# Designing a nanobody against a BrnT family toxin

The target was a bacterial toxin of the BrnT family, and the sequence used may represent just one domain of it. The binding site combined a nonpolar patch, formed by a helix and nearby loop and strand residues, with a group of positively charged side chains. The binder was a nanobody of 117 residues.

Target sequence: MDIELDTEKDAINRAKHGFPLALGLIVLENRVGDVADPREYVSEFGTEYRRLAFGMIGGRLFVCVYTMRGETYRLISVRKANKREQRTWLR

Starting nanobody: QVQLVESGGGLVQSGDSLRLSCTASGRTFTLDLMGWYRQAPGKRRELVADIQLDGDTDYADSVKGRFTISRDNTKDTVYLQMNSLKPEDTAVYYCNALSFEVLKQYWGKGTQVTVSS

The two are predicted to dock like this:
């Protein structure tokens, strides 16, 4: 699995959520769900379409937000799943 | 190879306390997330508590207020203080660790905790 990490986004994710962005690789490799993010994100290259991967680390559900660039996963954020997300994917 | 060795399990009575320890060895990289999971017969393994390198903790609802996780980063050791033990806490307790550097997790062999009424 080829992934792409942005140093600025990694710093933001560490500050906001307490995890390195690269943890998203483990989330993707252990996915139990993957859905489109319905929101549109504008970037310097136009509109960006993101996905949310839900995966297990140890016994906790995490969420990795990512987009695809060709076959490469561009990781945007990684965080613990909230209680609503846990109810959806851990039933 | 990374090895996680648990200790401190045993047979106790309801209301007693136990302290579990887990020491990591056989590595040169940081274990960023360490924690305790448990599995009772006929049940799935569940998270009990985990702790990040910076001391940030998380607990299962069933143990909040009774159990406390802590770590000594100079000894690569994580502890679980288990107070007010109940028969429902009876399980094999497993140490788990995750390294962000190598993006791998590791499991101990487990230690039995049995709480009689």
């Amino acid at each position: 699995m080829d992934i792409e990490l942005d140093t600025e986004k990694d710093a933001i994710n560490r500050a906001k959520h307490g995890f390195p962005l690269a943890l998203g690789l483990i989330v993707l490799e252990n996915r139990v769900g993957d859905v489109a993010d319905p929101r549109e994100y504008v970037s310097e290259f136009g509109t960006e379409y993101r996905r949310l991967a839900f995966g297990m680390i140890g016994g906790r559900l995490f969420v990795c937000v990512y987009t695809m660039r060709g076959e490469t996963y561009r990781l945007i954020s990684v965080r613990k799943a909230n209680k609503r997300e846990q109810r959806t994917w851990l039933r | 190879q990374v090895q996680l060795v648990e200790s401190g399990g045993g047979l106790v009575q309801s209301g007693d306390s136990l302290r579990l320890s887990c020491t990591a060895s056989g590595r040169t990289f940081t274990l960023d997330l360490m924690g305790w999971y448990r599995q009772a017969p006929g049940k799935r393994r569940e998270l009990v508590a985990d702790i990040q390198l910076d001391g940030d903790t998380d607990y299962a609802d069933s143990v909040k207020g009774r159990f406390t996780i802590s770590r000594d980063n100079t000894k690569d050791t994580v502890y679980l203080q288990m107070n007010s033990l109940k028969p429902e806490d009876t399980a094999v307790y497993y140490c788990n660790a995750l390294s962000f550097e190598v993006l791998k997790q590791y499991w101990g062999k487990g230690t039995q905790v049995t709480v009689s009424s």

Residues are numbered sequentially along each chain, not by an antibody scheme. All structures were modelled, and whether a swap strengthened, weakened or maintained binding was decided by computation, not measurement.

In the starting model, the nanobody's CDR3 loop lay against the target's Pro20, Ala22, Leu23, Ile26, Ile57 and Gly58. Aspartates from CDR2 and the framework paired with the target's Arg60, Lys80 and Lys83. Each round altered the incumbent, the best design so far, and was judged against it.

## Round 1: Y59N

The binder's Tyr59, in CDR2, had no steady contact with the target. With asparagine there, the design was expected to bind about as well as before, and the incumbent stayed. Asn59 made no lasting contact either, suggesting that the aromatic ring contributed little to the interface.

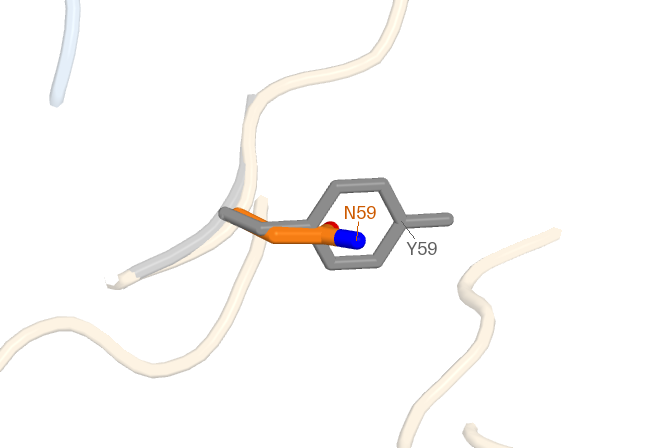
Y59N with the old binder laid onto the new pose, in the close-up colours of gray for the old side chain, orange for the new and blue for target residues, none being near enough to draw here. Each close-up shows one of several predicted models, with close polar atoms joined by dashes; only those that persist from model to model count as bonds in the text.

## Round 2: Y59K and L103G

Lysine replaced Tyr59, while glycine replaced CDR3's Leu103, which rested on the target's Ala22 and Ile26. The variant was expected to be a weaker binder and was dropped. It could not be placed reliably on the target. Glycine removes a nonpolar side chain and loosens the backbone, a plausible cause, but the swaps were not separated.

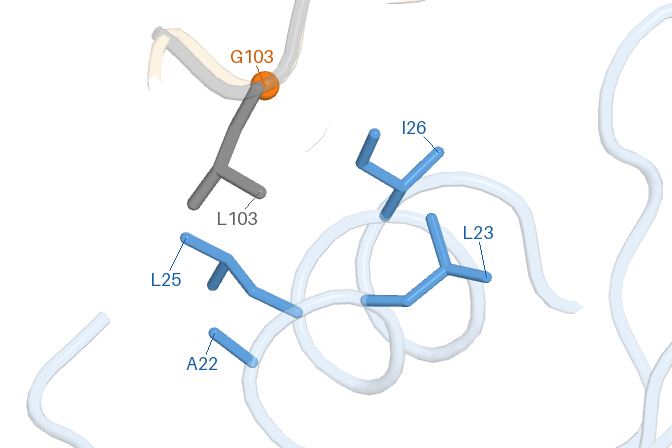
L103G overlaid on the earlier pose, near target Ala22, Leu23, Leu25 and Ile26.

## Round 3: Q52N

Gln52 in CDR2 only grazed the target's Gly18 and Phe19. Shortening it to asparagine gave what was expected to be a stronger binder, which became the incumbent. Asn52 had no steady target contact, and elsewhere the binder's Phe100 lost its contact with Leu23, as did Leu103 with Ile26. The contacts did not explain the gain.

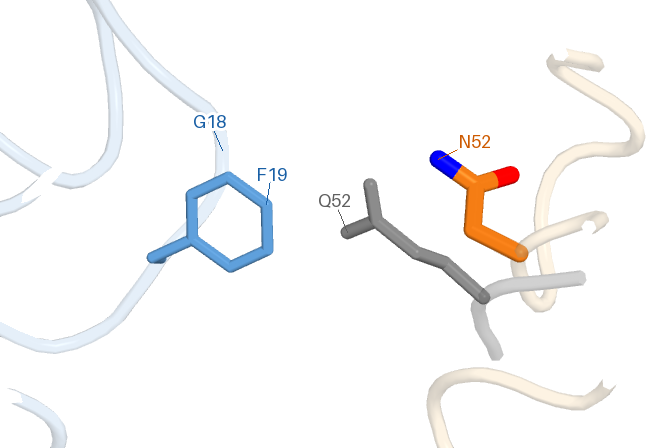
Q52N beside target Gly18 and Phe19.

## Round 4: L53Y

Tyrosine replaced Leu53, a CDR2 residue with no lasting hold on the target. Expected binding was essentially unchanged, so leucine remained. Tyr53 found no partner, although the binder's Phe100 regained contact with the target's Leu23. The larger side chain probably fitted because it lay clear of the interface.

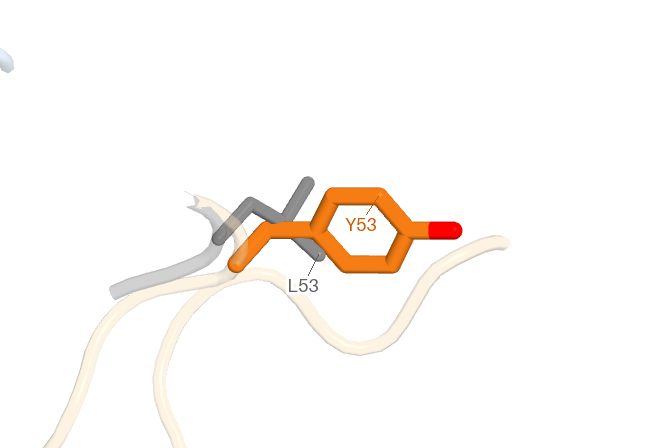
L53Y, with no target residue close enough to draw.

## Round 5: L33F

Leu33 in CDR1, also without a steady target contact, was changed to phenylalanine. A weaker binder was the expected result, and the swap was discarded. The model gave no dependable arrangement of the complex. Position 33 lay near the target's Phe19, so a rigid ring may have crowded the edge of the site.

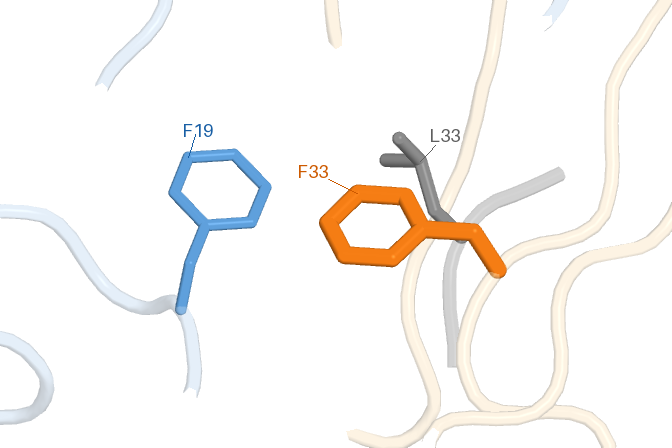
L33F near target Phe19.

## Round 6: F100I and Q105P

In CDR3, Phe100 lay against the target's Phe19 and Pro20, and Gln105 hydrogen-bonded to the backbone of Gly58. They became isoleucine and proline. This design was expected to be a weaker binder, leaving the incumbent in place. Its position on the target was uncertain. Isoleucine lacks a flat aromatic face, while proline constrains the backbone and cannot donate a hydrogen bond, so either could have been responsible.

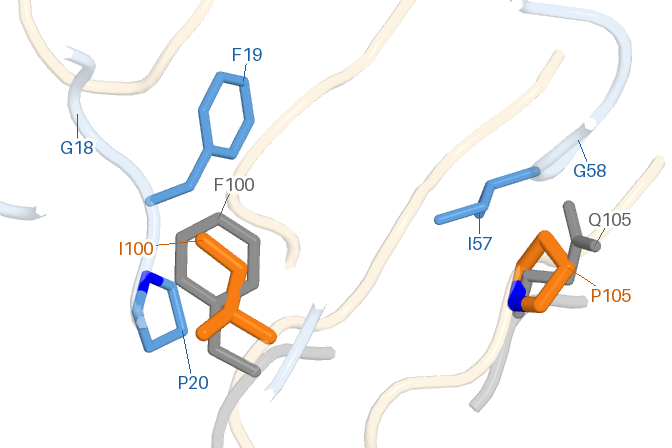
F100I and Q105P with target Gly18, Phe19, Pro20, Ile57 and Gly58.

## Round 7: Q105F

Gln105, with its hydrogen bond to the target's Gly58 backbone, was now changed alone to phenylalanine. The variant took over as incumbent, being expected to be a stronger binder. Phe105 packed against Ile57 and Gly58. Glycine leaves its backbone open to close approach and isoleucine offers a hydrocarbon surface, so this packing was apparently worth more than the hydrogen bond.

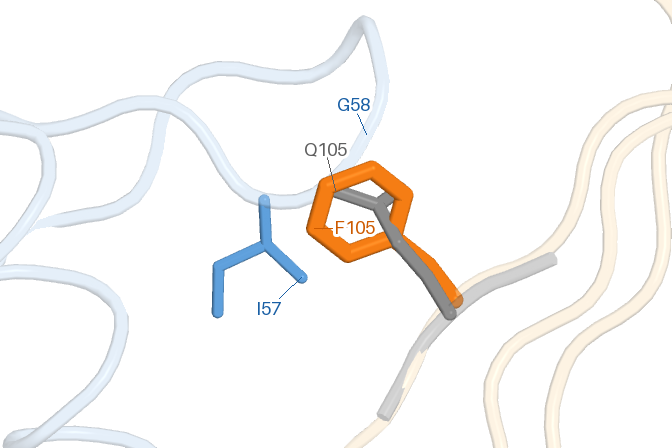
Q105F beside target Ile57 and Gly58.

## Round 8: L33F

Phenylalanine was tried again at position 33, now alongside Phe105, with Leu33 still making no steady target contact. The design was expected to be a much weaker binder and was set aside. Again no trustworthy complex emerged. A loss in both backgrounds supported the idea that the ring fitted poorly here.

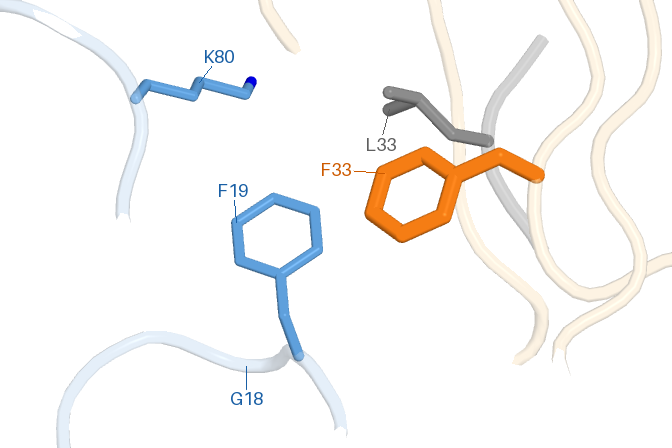
L33F near target Gly18, Phe19 and Lys80.

## Round 9: L53Y

The swap of Leu53, which still had no regular target partner, was also repeated. The variant was expected to be neither a stronger nor a weaker binder, and the incumbent stood. Tyr53 again stayed off the target, consistent with a position that had room to spare but nothing to grip.

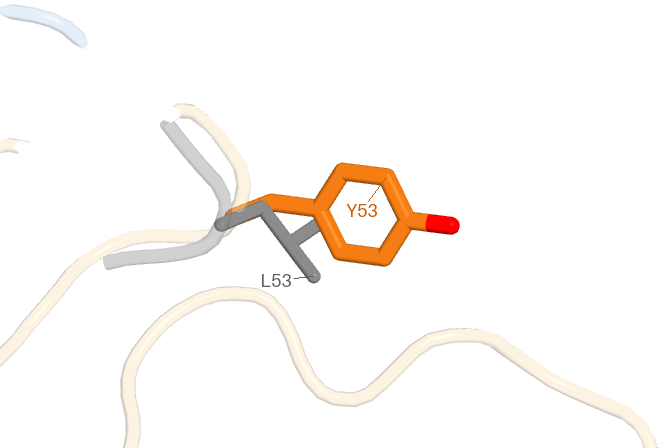
L53Y, with no target residue within drawing distance.

## Round 10: D50Q

Asp50 in CDR2 formed salt bridges with the target's Arg60 and Lys80. Substituting glutamine produced what was expected to be a far weaker binder, so aspartate was kept. The variant had no well-defined placement. Glutamine can form hydrogen bonds but is longer and uncharged, and it probably could not replace a carboxylate facing these positive groups.

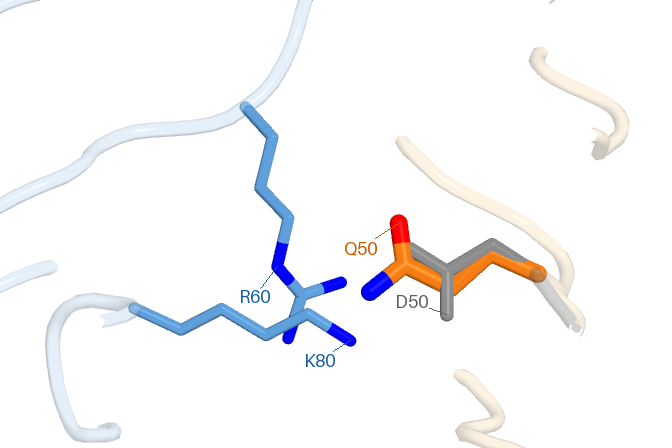
D50Q overlaid on the earlier pose, with target Arg60 and Lys80.

## Round 11: L33E

Glutamate was next to replace Leu33, which lacked a steady target contact. Binding was expected to stay about level, and the swap was not adopted. Glu33 brushed the target's Phe19 and Lys80, while the binder's Asp58 lost its salt bridge to Lys80. A flexible, nonaromatic side chain seemed to fit, but its charge may merely have competed for a lysine that was already engaged.

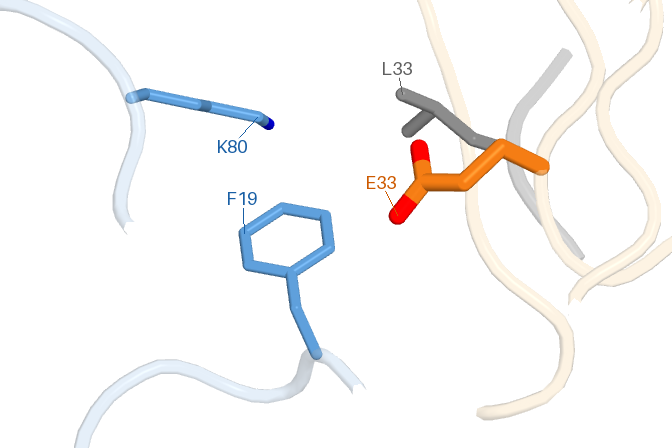
L33E beside target Phe19 and Lys80.

## Round 12: D58L

The binder's Asp58, in CDR2, shared the target's Arg60 and Lys80 with Asp50. It became leucine. The outcome was expected to be a much weaker binder, and the incumbent remained. No reliable bound structure was obtained. Leucine is branched like aspartate but nonpolar, so the result suggested that this spot needed charge, and that Asp50 alone could not supply enough.

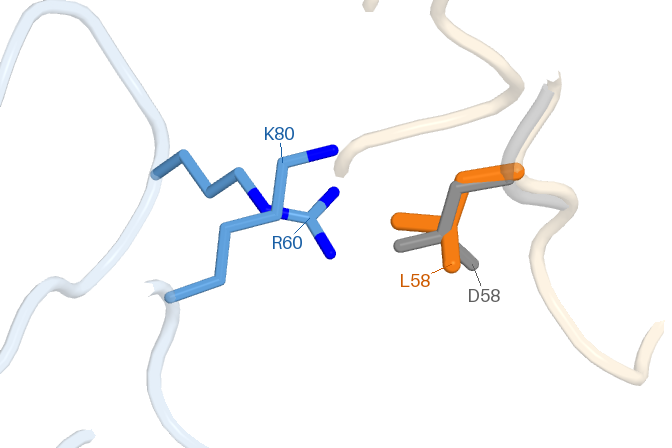
D58L overlaid on the earlier pose, near target Arg60 and Lys80.

## Round 13: D50R

Arginine took the place of Asp50, the partner of the target's Arg60 and Lys80. Expected to be a far weaker binder, the variant was rejected. Its docking was unresolved. Besides removing the salt bridges, the swap put a long, positive side chain opposite like charges, which would probably repel it.

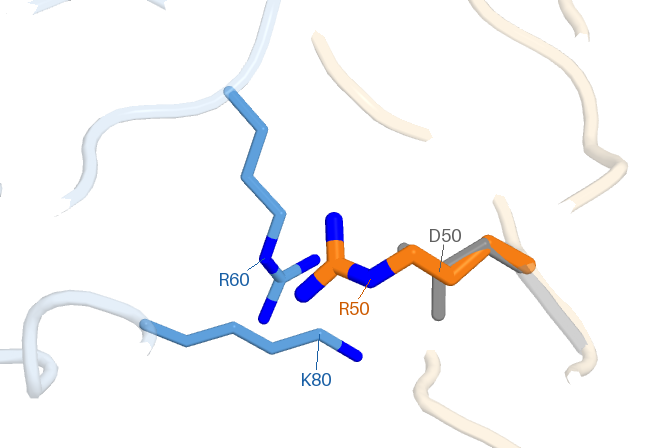
D50R overlaid on the earlier pose, facing target Arg60 and Lys80.

## Round 14: L103A

Leu103 in CDR3, by now resting on the target's Ala22 and Leu23, was trimmed to alanine. This left a design expected to be a much weaker binder, and leucine was retained. The complex could not be modelled with confidence. A methyl group probably fell short of the helix surface that leucine covered. Unlike round 2, this swap isolated position 103 and pointed to a need for nonpolar bulk.

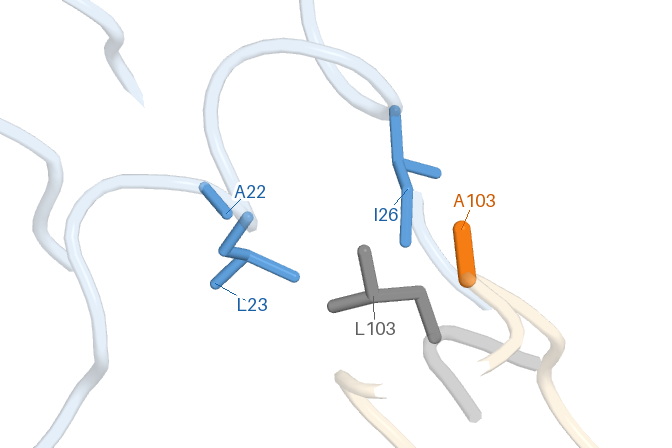
L103A near target Ala22, Leu23 and Ile26.

## Round 15: D50P

Asp50, still paired with the target's Arg60 and Lys80, was changed to proline. The incumbent held, as the variant was expected to be a far weaker binder. It settled into no convincing pose. Proline may have distorted the backbone, but glutamine and arginine had fared similarly, making loss of the carboxylate the simplest shared explanation.

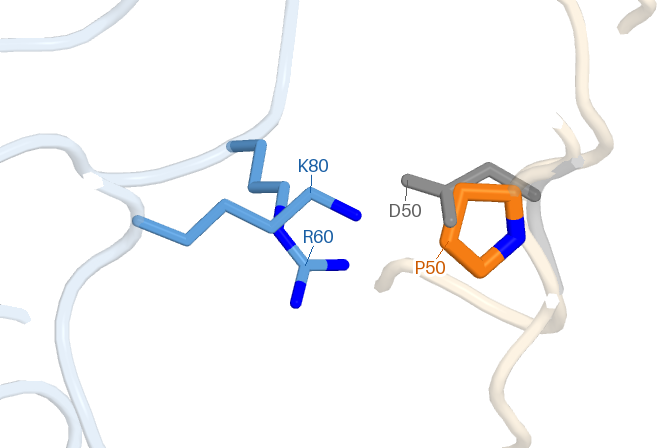
D50P overlaid on the earlier pose, with target Arg60 and Lys80.

## Round 16: F100L and F105W

In CDR3, Phe100 covered the target's Phe19, Pro20 and Leu23, and Phe105 met Ile57 and Gly58. The former shrank to leucine and the latter grew to tryptophan. Together they were expected to make a much weaker binder, and neither was kept. The binding geometry was uncertain. Leucine may have underfilled its patch, or tryptophan may have been too large for its own.

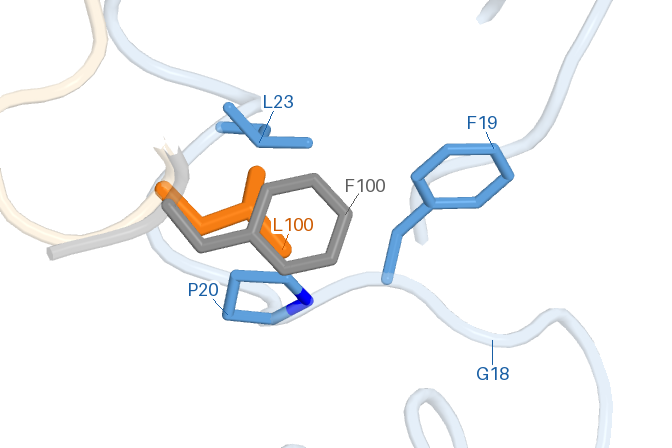
F100L overlaid on the earlier pose, near target Gly18, Phe19, Pro20 and Leu23.

## Round 17: L33Y and L98V

Tyrosine replaced Leu33, which had no steady target contact, and valine replaced CDR3's Leu98, which touched the target's Leu23 and Ile57. The pair was expected to yield a far weaker binder and was discarded. No dependable complex was found. Tyrosine may have crowded the site as phenylalanine seemed to, and the shorter valine may have left a gap, but their effects could not be separated.

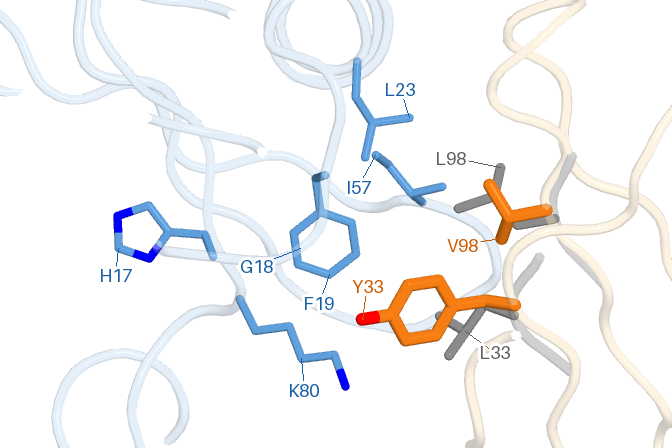
L33Y and L98V with target His17, Gly18, Phe19, Leu23, Ile57 and Lys80.

## Round 18: F100Y and F105M

Phe100, against the target's Phe19, Pro20 and Leu23, gained a hydroxyl to become tyrosine. Phe105, against Ile57 and Gly58, became methionine. The expectation was a much weaker binder, so the incumbent was unchanged. The model could not seat the variant reliably. A hydroxyl may have been unwelcome on the nonpolar patch, or flexible methionine may have packed less well than the ring.

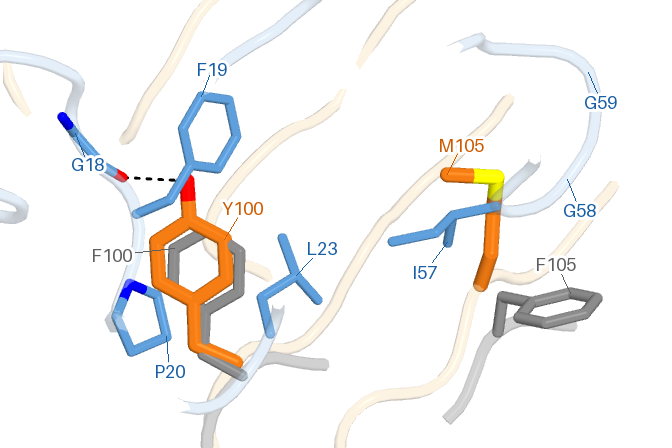
F100Y and F105M with target Gly18, Phe19, Pro20, Leu23, Ile57, Gly58 and Gly59.

## Round 19: D56N and F105T

Asp56 in CDR2, with no steady target contact, became asparagine, and Phe105, lying on the target's Ile57 and Gly58, became threonine. This variant was expected to be a much stronger binder and became the incumbent. Asn56 remained without a lasting partner, while Thr105 packed against the same residues as the ring had. An aromatic group was therefore unnecessary there. Compact threonine may have fitted more neatly, or neutralizing position 56 may have helped indirectly, but the contacts did not explain the gain and neither swap was tested alone.

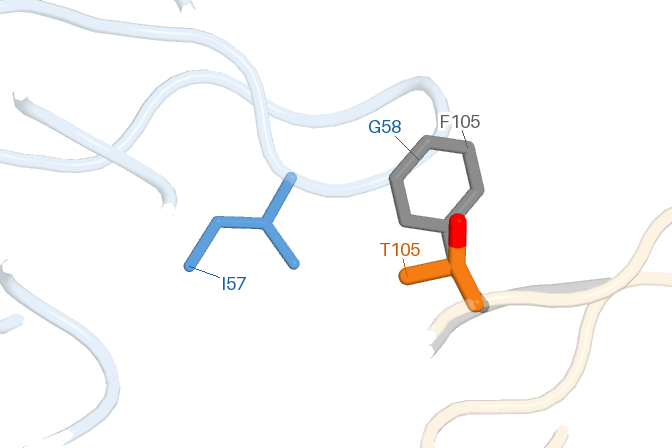
F105T beside target Ile57 and Gly58.

## The final design

The design from round 19 was the best overall and was expected to be a far stronger binder than the starting nanobody. It carried Q52N, D56N and Q105T, the last reached by way of phenylalanine.

Final nanobody: QVQLVESGGGLVQSGDSLRLSCTASGRTFTLDLMGWYRQAPGKRRELVADINLDGNTDYADSVKGRFTISRDNTKDTVYLQMNSLKPEDTAVYYCNALSFEVLKTYWGKGTQVTVSS

Its interface was modelled confidently and drew on the framework as well as the loops. The binder's Tyr37 met the target's Gly59, Trp107 covered Gly58 and Gly59, and Leu47 lay along Arg60. The binder's Arg44 rested against the target's Arg91 and hydrogen-bonded to its backbone.

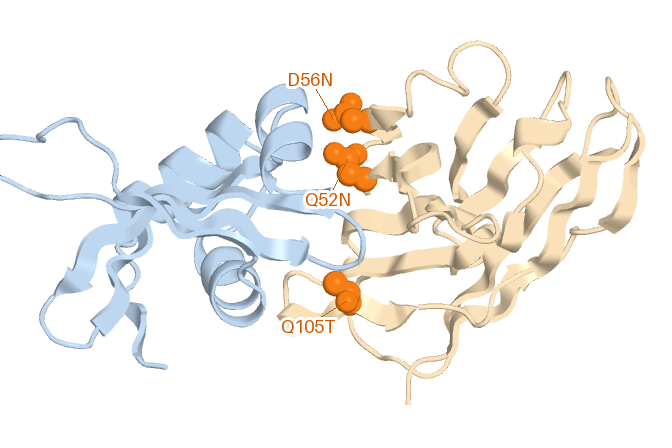
The final complex, with the target in pale blue, the binder in pale orange and side chains that differ from the start as orange spheres.

## What this target wants from a binder

The predictions favored aspartates at binder positions 50 and 58, facing the target's Arg60 and Lys80. Every replacement tried at either was expected to weaken binding greatly. The binder's Asp61 paired with Lys83 but was never varied.

On the nonpolar patch, they favored Leu103 against the target's Ala22, Leu23 and Ile26, Phe100 against Phe19, Pro20 and Leu23, and Leu98 against Leu23 and Ile57. The evidence was firmest for position 103, since 98 and 100 were changed only in pairs with other swaps. At position 105, they favored a side chain that packed on Ile57 and Gly58, with threonine in the best design. That design also had asparagines at 52 and 56, whose roles were unexplained, while 53 and 59 tolerated the single swaps tried.

The predictions argued against removing or reversing the charge opposite Arg60 and Lys80, shrinking the side chain at 103, or placing an aromatic ring at 33.